Client: The target is a DUF1653 domain-containing protein: MSLQPGLYRHYKGQQYRVIGVARHSETEEELVVYQALYGEFGLWVRPLSMFTETVQVNGEQIARFALVSAEPNPFPQP
The starting binder is a nanobody: QVQLQESGGGLVQPGGSLRLSCAASGSISSIWFMGWYRQPPGKQREWVATIFSNGSTTYADSVKGRFAISRDNAKNTVYLQMNDLKPEDTAVYYCNALRGLRFSWGQGTQVTVSS

The predicted pose of the binder on its target:
């Protein structure tokens, strides 16, 4: 399963940049590679299922990370 | 390793314009994207704009319509054109590049917007 690279907003308000999805070499679990757009602006990974899950806020299910705008995949494949 | 050097900061009146430059050198092949960040006085650093290798650009909401990021590939330089400057744009501006999952940062250039 792929995920659109680009800017995402966490439900608590912070922005992140999804760079792409990689696979763990031993478990084959899909991991989202993303940059925090605050703090040290570091690169992080998170399982795809946890990145795309919903959370309950004020009785409503909303995306944990919602797409704000698409950006190019920095890892183009021929 | 990519080395980045910013220039073009200074003092400007509200409503004015400045153009910042970020010259890249060293291992510049395969830079994935470059961008500008800023740190206002007493605040945490925040993202401003990004330019990708294919030329597309993205901006923080606070600067859309006023700032423009661009690139001169012949000079390996990225620019930030800042128009309609406001006192809240006062900050140290940093250039950043991502190559091979490694970030490189410049030393920063001060922009002060004051009457």
């Amino acid at each position: 399963m792929s995920l659109q690279p680009g800017l995402y907003r966490h439900y608590k308000g912070q922005q992140y940049r999804v760079i792409g999805v990689a696979r763990h070499s031993e478990t084959e679990e899909e991991l989202v590679v993303y940059q925090a757009l605050y703090g040290e602006f570091g690169l992080w990974v998170r399982p795809l299922s946890m990145f795309t899950e919903t959370v309950q806020v004020n009785g409503e299910q909303i995306a944990r990370f919602a797409l704000v705008s698409a950006e190019p995949n920095p890892f183009p494949q021929p | 390793q990519v080395q980045l050097q910013e220039s073009g900061g200074g003092l400007v009146q509200p409503g004015g314009s400045l153009r910042l430059s970020c010259a890249a050198s060293g291992s510049i092949s395969s830079i994935w994207f470059m961008g500008w960040y800023r740190q206002p006085p007493g605040k945490q650093r925040e993202w401003v704009a990004t330019i990708f290798s294919n030329g597309s650009t993205t901006y923080a909401d606070s600067v859309k319509g006023r700032f423009a990021i661009s690139r001169d590939n012949a000079k390996n330089t990225v620019y930030l054109q800042m128009n309609d400057l406001k006192p809240e744009d006062t900050a140290v501006y940093y250039c950043n590049a991502l190559r091979g999952l490694r970030f490189s940062w410049g030393q920063g250039t001060q922009v002060t917007v004051s009457s």
Where do they meet?

Consultant: Numbering each chain sequentially, the nanobody covers target strand residues L7, R17, Q35 and L43, plus loops carrying L37, F41 and the stretch from E71 to F75. Its framework contributes alongside all three CDRs. All structures and outcomes here are computational estimates, not measurements. Each variant builds on the best design so far, the template.

Client: What do F52E, S56M and F103T do?

Consultant: They are predicted to destabilize the complex. In the template, F52 rests on target E71 and P72, S56 grazes that proline, and F103 lies against target Q35 and L43. The variant has no reliable pose, but lost aromatic packing or repulsion from target E71 could contribute.

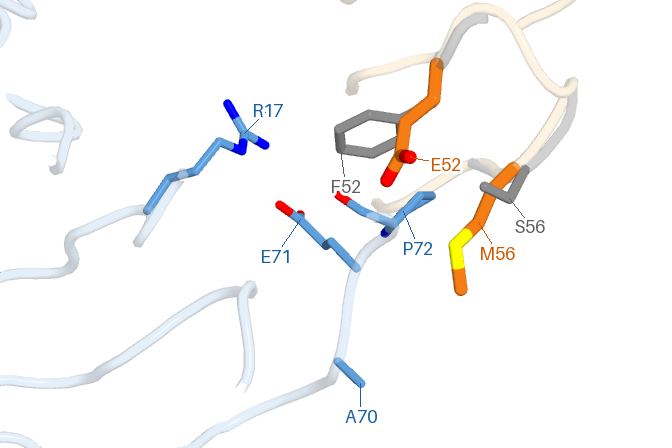
F52E and S56M overlaid on the template's pose near target R17, E71 and P72, with old side chains gray, new ones orange and target residues blue. Each close-up shows one of several predicted models, with close polar atoms joined by dashes; the discussion ignores those that don't recur across predictions.

Client: And W32Y, G100R and L101F?

Consultant: This variant is predicted to stabilize the complex and becomes the template. Y32 keeps tryptophan's contacts with target P74 and F75, while position 100 still has no lasting contact. F101 retains target L43 and adds F75, so wider hydrophobic coverage may help, though no substitution is isolated.

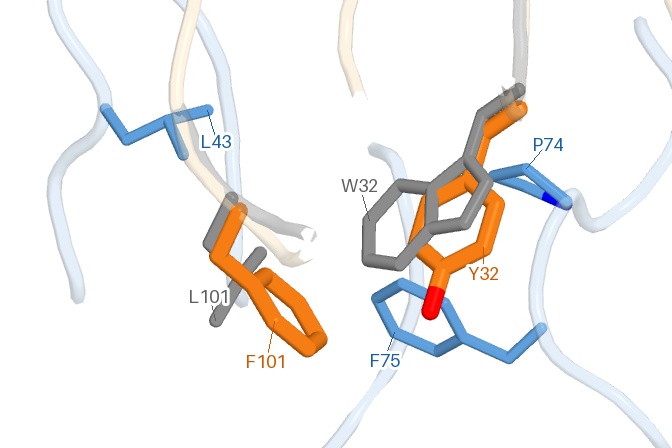
W32Y and L101F beside target L43, P74 and F75.

Client: What about Y32F with F103V?

Consultant: Strong destabilization is predicted, with no dependable pose. Position 32 loses its hydroxyl beside target P74 and F75, and valine may be too short to replace F103 against target Q35 and L43.

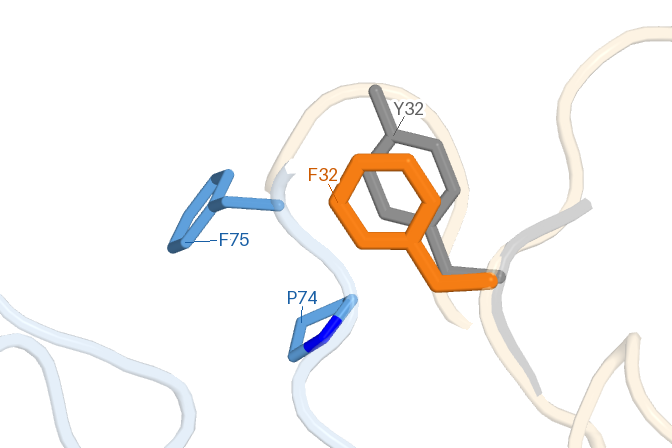
Y32F beside target P74 and F75.

Client: T50Y, T58I and F101W?

Consultant: These are also expected to destabilize the complex greatly. Binder T50 and T58 normally hydrogen-bond to target R17 and E71, respectively, while F101 contacts target L43 and F75. Disrupting those bonds could be costly, but the new contacts are uncertain.

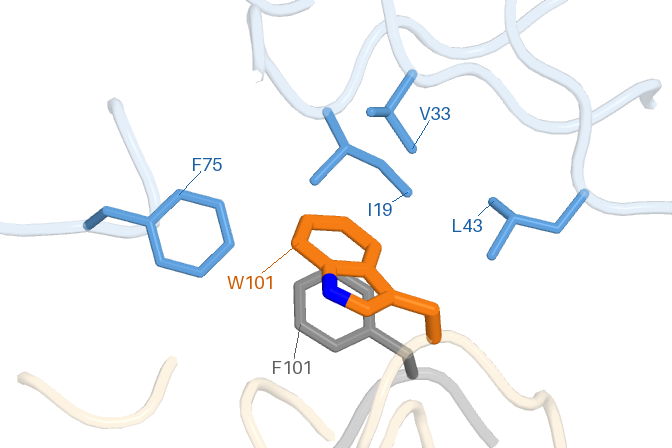
F101W among target I19, V33, L43 and F75.

Client: How does T58N fare alone?

Consultant: It is predicted to stabilize the complex and is carried forward. Asparagine keeps the packing and hydrogen bond with target E71 and adds a bond to S69. Its amide apparently suits this polar spot, although binder F52 and N54 stop packing against target P72.

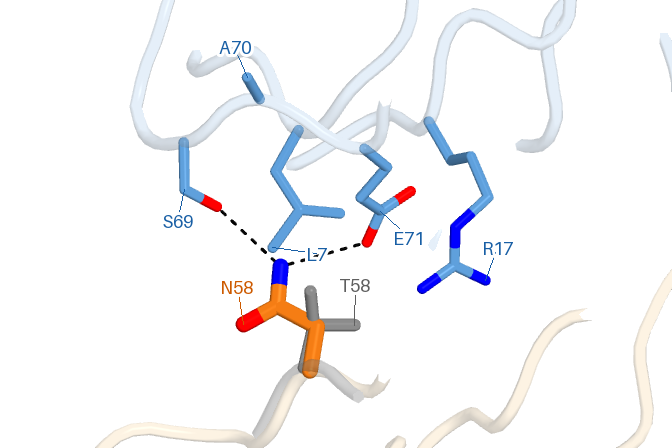
T58N near target R17, S69 and E71.

Client: And N54K with N58H?

Consultant: The prediction is a much less stable complex, without a trustworthy pose. In the template, N54 hydrogen-bonds to the backbone of target P72, and N58 to target S69 and E71. The larger replacements may not reproduce that geometry.

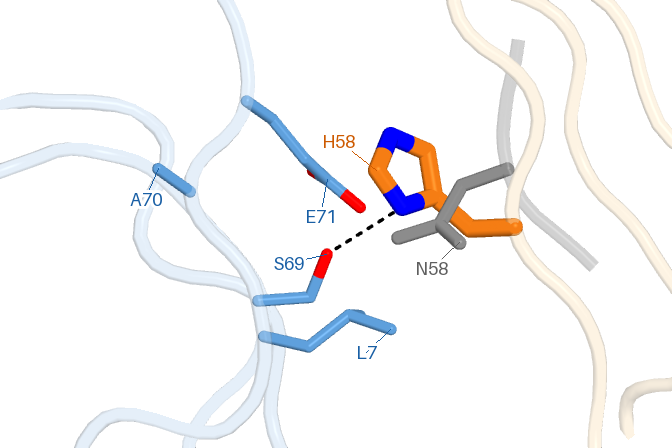
N58H near target L7, S69 and E71.

Client: What about Y32L with F101W?

Consultant: Together they are predicted to stabilize the complex, giving a new template. Y32, by now against target P76, yields to a leucine on P74 and F75. W101 keeps phenylalanine's current partners, target V33, L43 and F75, and adds I19. The larger ring plausibly fills this hydrophobic patch better, though the pair shares the credit.

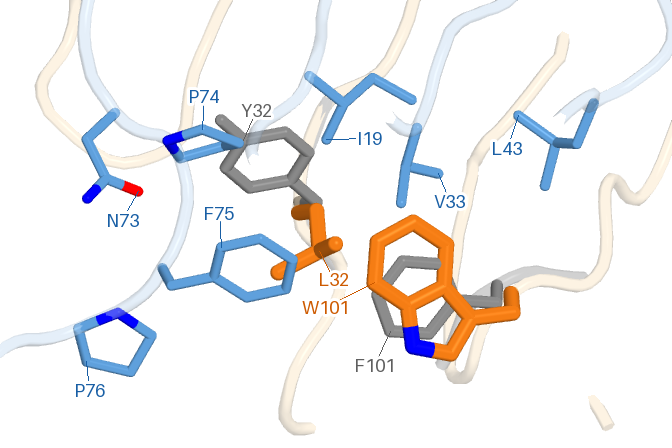
Y32L and F101W among target I19, V33, L43, P74 and F75.

Client: F33Q with W101F?

Consultant: Marked destabilization is predicted. Binder F33 packs against target R17 and I19, whereas glutamine only brushes R17 and Q35. The smaller ring at 101 also gives up target I19 and F75, suggesting too little nonpolar coverage.

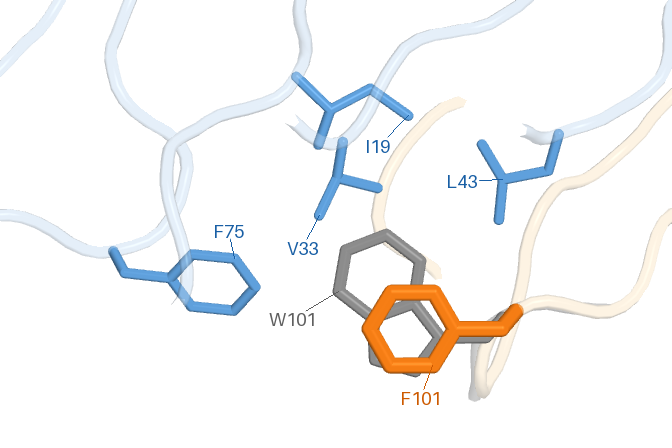
W101F among target I19, V33, L43 and F75.

Client: And F52G, N54G and F103L?

Consultant: They are predicted to destabilize the complex severely. The glycines abandon target E71 and P72, position 103 shifts from target Q35 and L43 to F41, and binder Y37 loses its hydrogen bond to target Q35. New contacts, including a salt bridge from binder D61 to target R9, apparently cannot compensate.

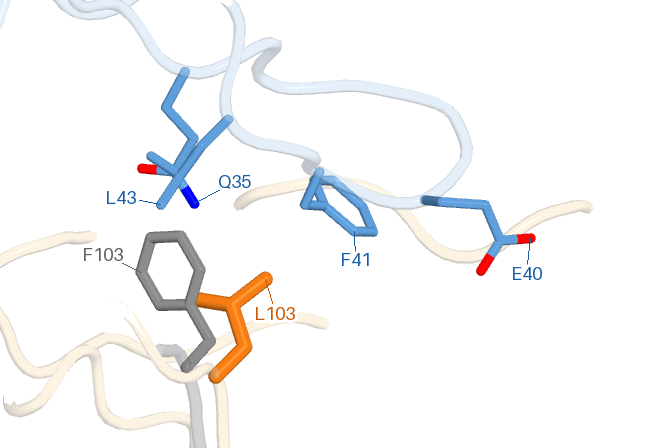
F103L near target Q35, F41 and L43.

Client: What does F33Q do by itself?

Consultant: It is enough to destabilize the modelled complex greatly. Packing against target R17 and I19 again gives way to glancing contact with R17 and Q35, and binder L32 loses target F75. This template seems to depend on the ring.

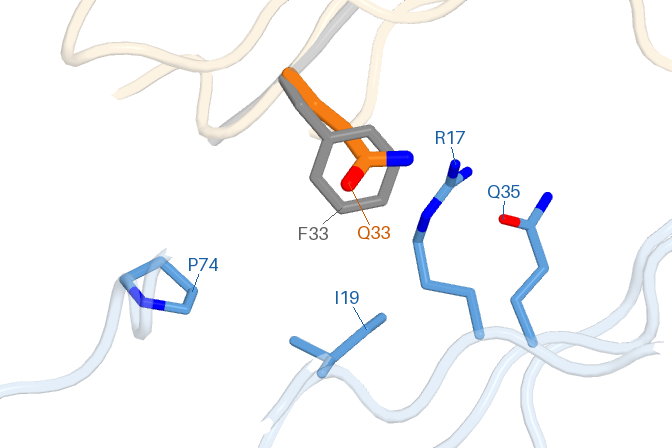
F33Q near target R17, I19 and Q35.

Client: N96K with F103L?

Consultant: A large loss of stability is predicted, and the pose is unresolved. Binder N96 has no persistent target contact, so contacts cannot explain its part. Leucine may fit target Q35 and L43 less well than the flat phenylalanine ring.

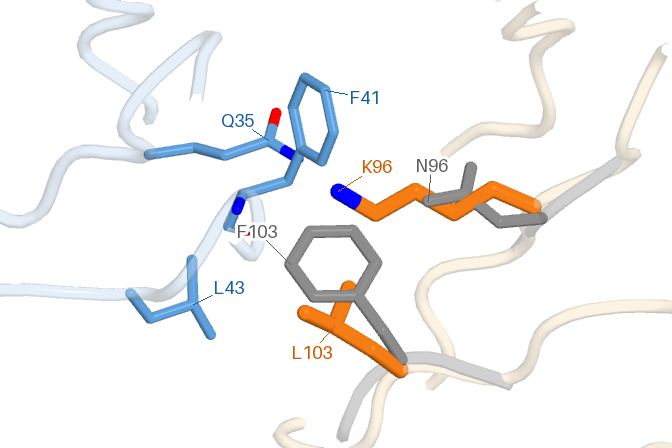
N96K and F103L overlaid on the template's pose near target Q35, F41 and L43.

Client: How about F33V?

Consultant: Valine is predicted to destabilize the complex sharply, leaving no convincing pose. Though hydrophobic, it probably lacks phenylalanine's reach toward target R17 and I19.

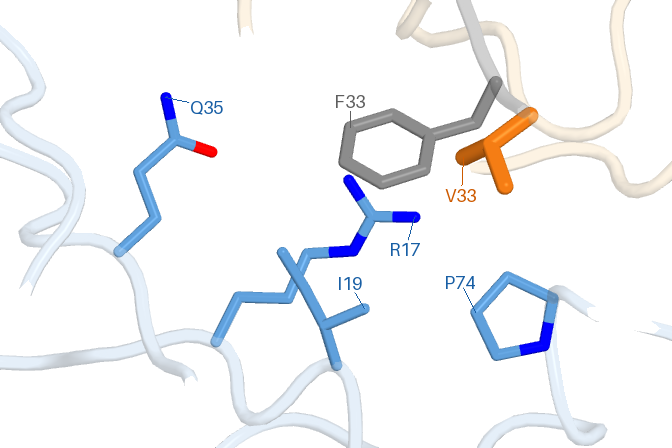
F33V near target R17, I19 and Q35.

Client: And L32D with F103G?

Consultant: Again, the complex is expected to be far less stable. No clear pose emerges, but aspartate would put a charge where leucine meets nonpolar target P74 and F75, and glycine leaves no side chain for target Q35 and L43.

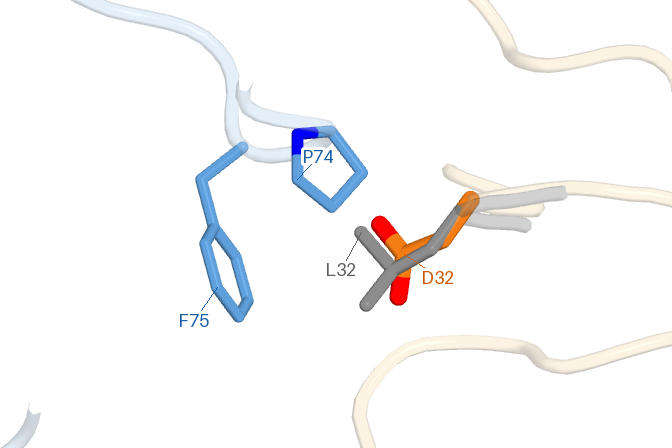
L32D overlaid on the template's pose beside target P74 and F75.

Client: What about L32Y with F33Q?

Consultant: This pair is predicted to stabilize the complex and enters the template. Where leucine contacts target P74 and F75, Y32 packs against I19 and P76 and hydrogen-bonds to the P74 backbone. Position 33 trades packing on target R17 and I19 for a hydrogen bond to Q35. Binder F52 picks up target R17 and N73, and N54 bonds to that asparagine, while CDR2 packing on target P72 is lost. Since F33Q alone is unfavorable, glutamine may work only when neighbors cover the surface phenylalanine leaves.

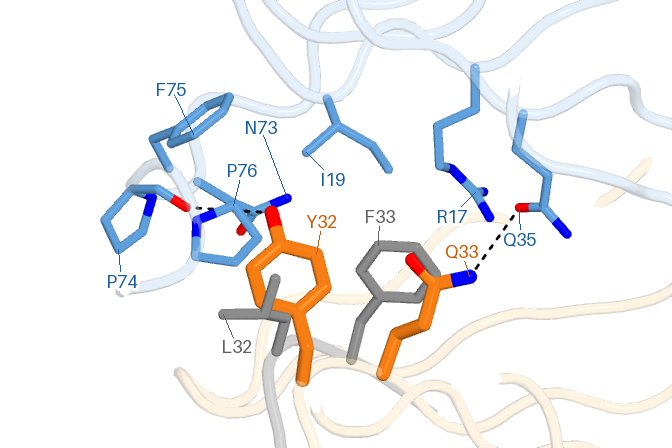
L32Y and F33Q among target R17, I19, Q35, P74 and P76.

Client: Y32I with F103L?

Consultant: Those are predicted to destabilize the complex heavily, with no credible pose. Isoleucine cannot make tyrosine's hydrogen bond to target P74, and leucine may not match F103's coverage of target Q35, G42 and L43.

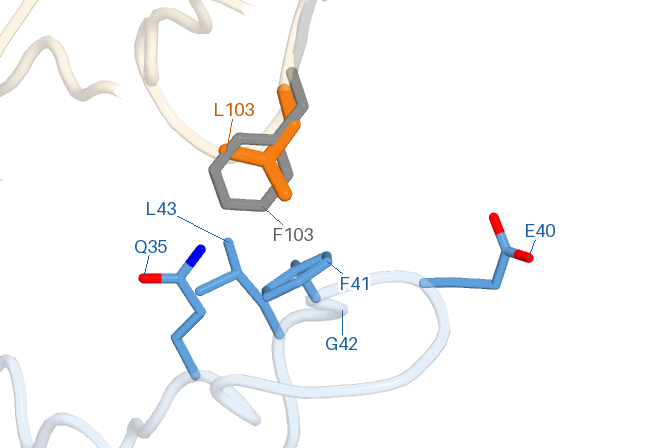
F103L near target Q35, E40, F41, G42 and L43.

Client: And Q33Y with F103L?

Consultant: Destabilization is predicted here too, though less severe. Y33 keeps the hydrogen bond to target Q35 and adds packing on R17. However, L103 only skims target Q35, F41 and L43, and binder Y37 loses its bond to Q35, which may outweigh that gain.

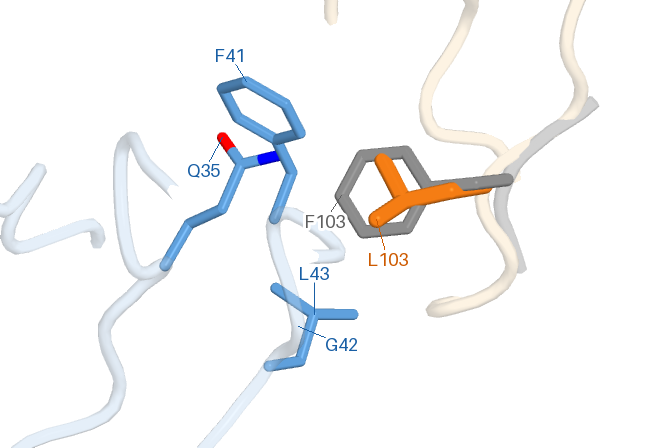
F103L beside target Q35, F41, G42 and L43.

Client: Which design comes out best overall?

Consultant: The one carrying W32Y, F33Q, T58N, G100R and L101W, predicted to form a far more stable complex than the start, with a confidently modelled interface: QVQLQESGGGLVQPGGSLRLSCAASGSISSIYQMGWYRQPPGKQREWVATIFSNGSTNYADSVKGRFAISRDNAKNTVYLQMNDLKPEDTAVYYCNALRRWRFSWGQGTQVTVSS

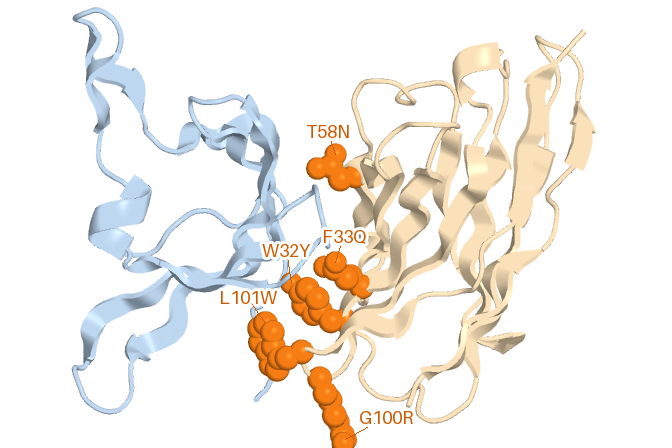
The final complex, with the target pale blue, the binder pale orange and side chains that differ from the start as orange spheres.

Client: So what does this target want from a binder?

Consultant: The predictions favor aromatics in CDR3: W101 over target I19, V33, L43, F75 and P76, and F103 against target Q35, G42 and L43. In CDR1 they favor Y32 paired with Q33, combining ring packing with hydrogen bonds. In CDR2 they favor the F52 ring amid compact polar side chains, with T50 bonding to target R17, N54 and S56 to target N73, and N58 to target S69 and E71. Framework Y37, R45 and W105 surround target F41, and W47 covers target L7 and L37, though no variant tests them.

The predictions argue against shrinking binder position 33 without compensating packing, and against combinations that strip CDR2 of its ring or its hydrogen-bonding side chains. Replacing F103 also looks risky: every variant that does so is predicted to destabilize the complex, although none changes it alone.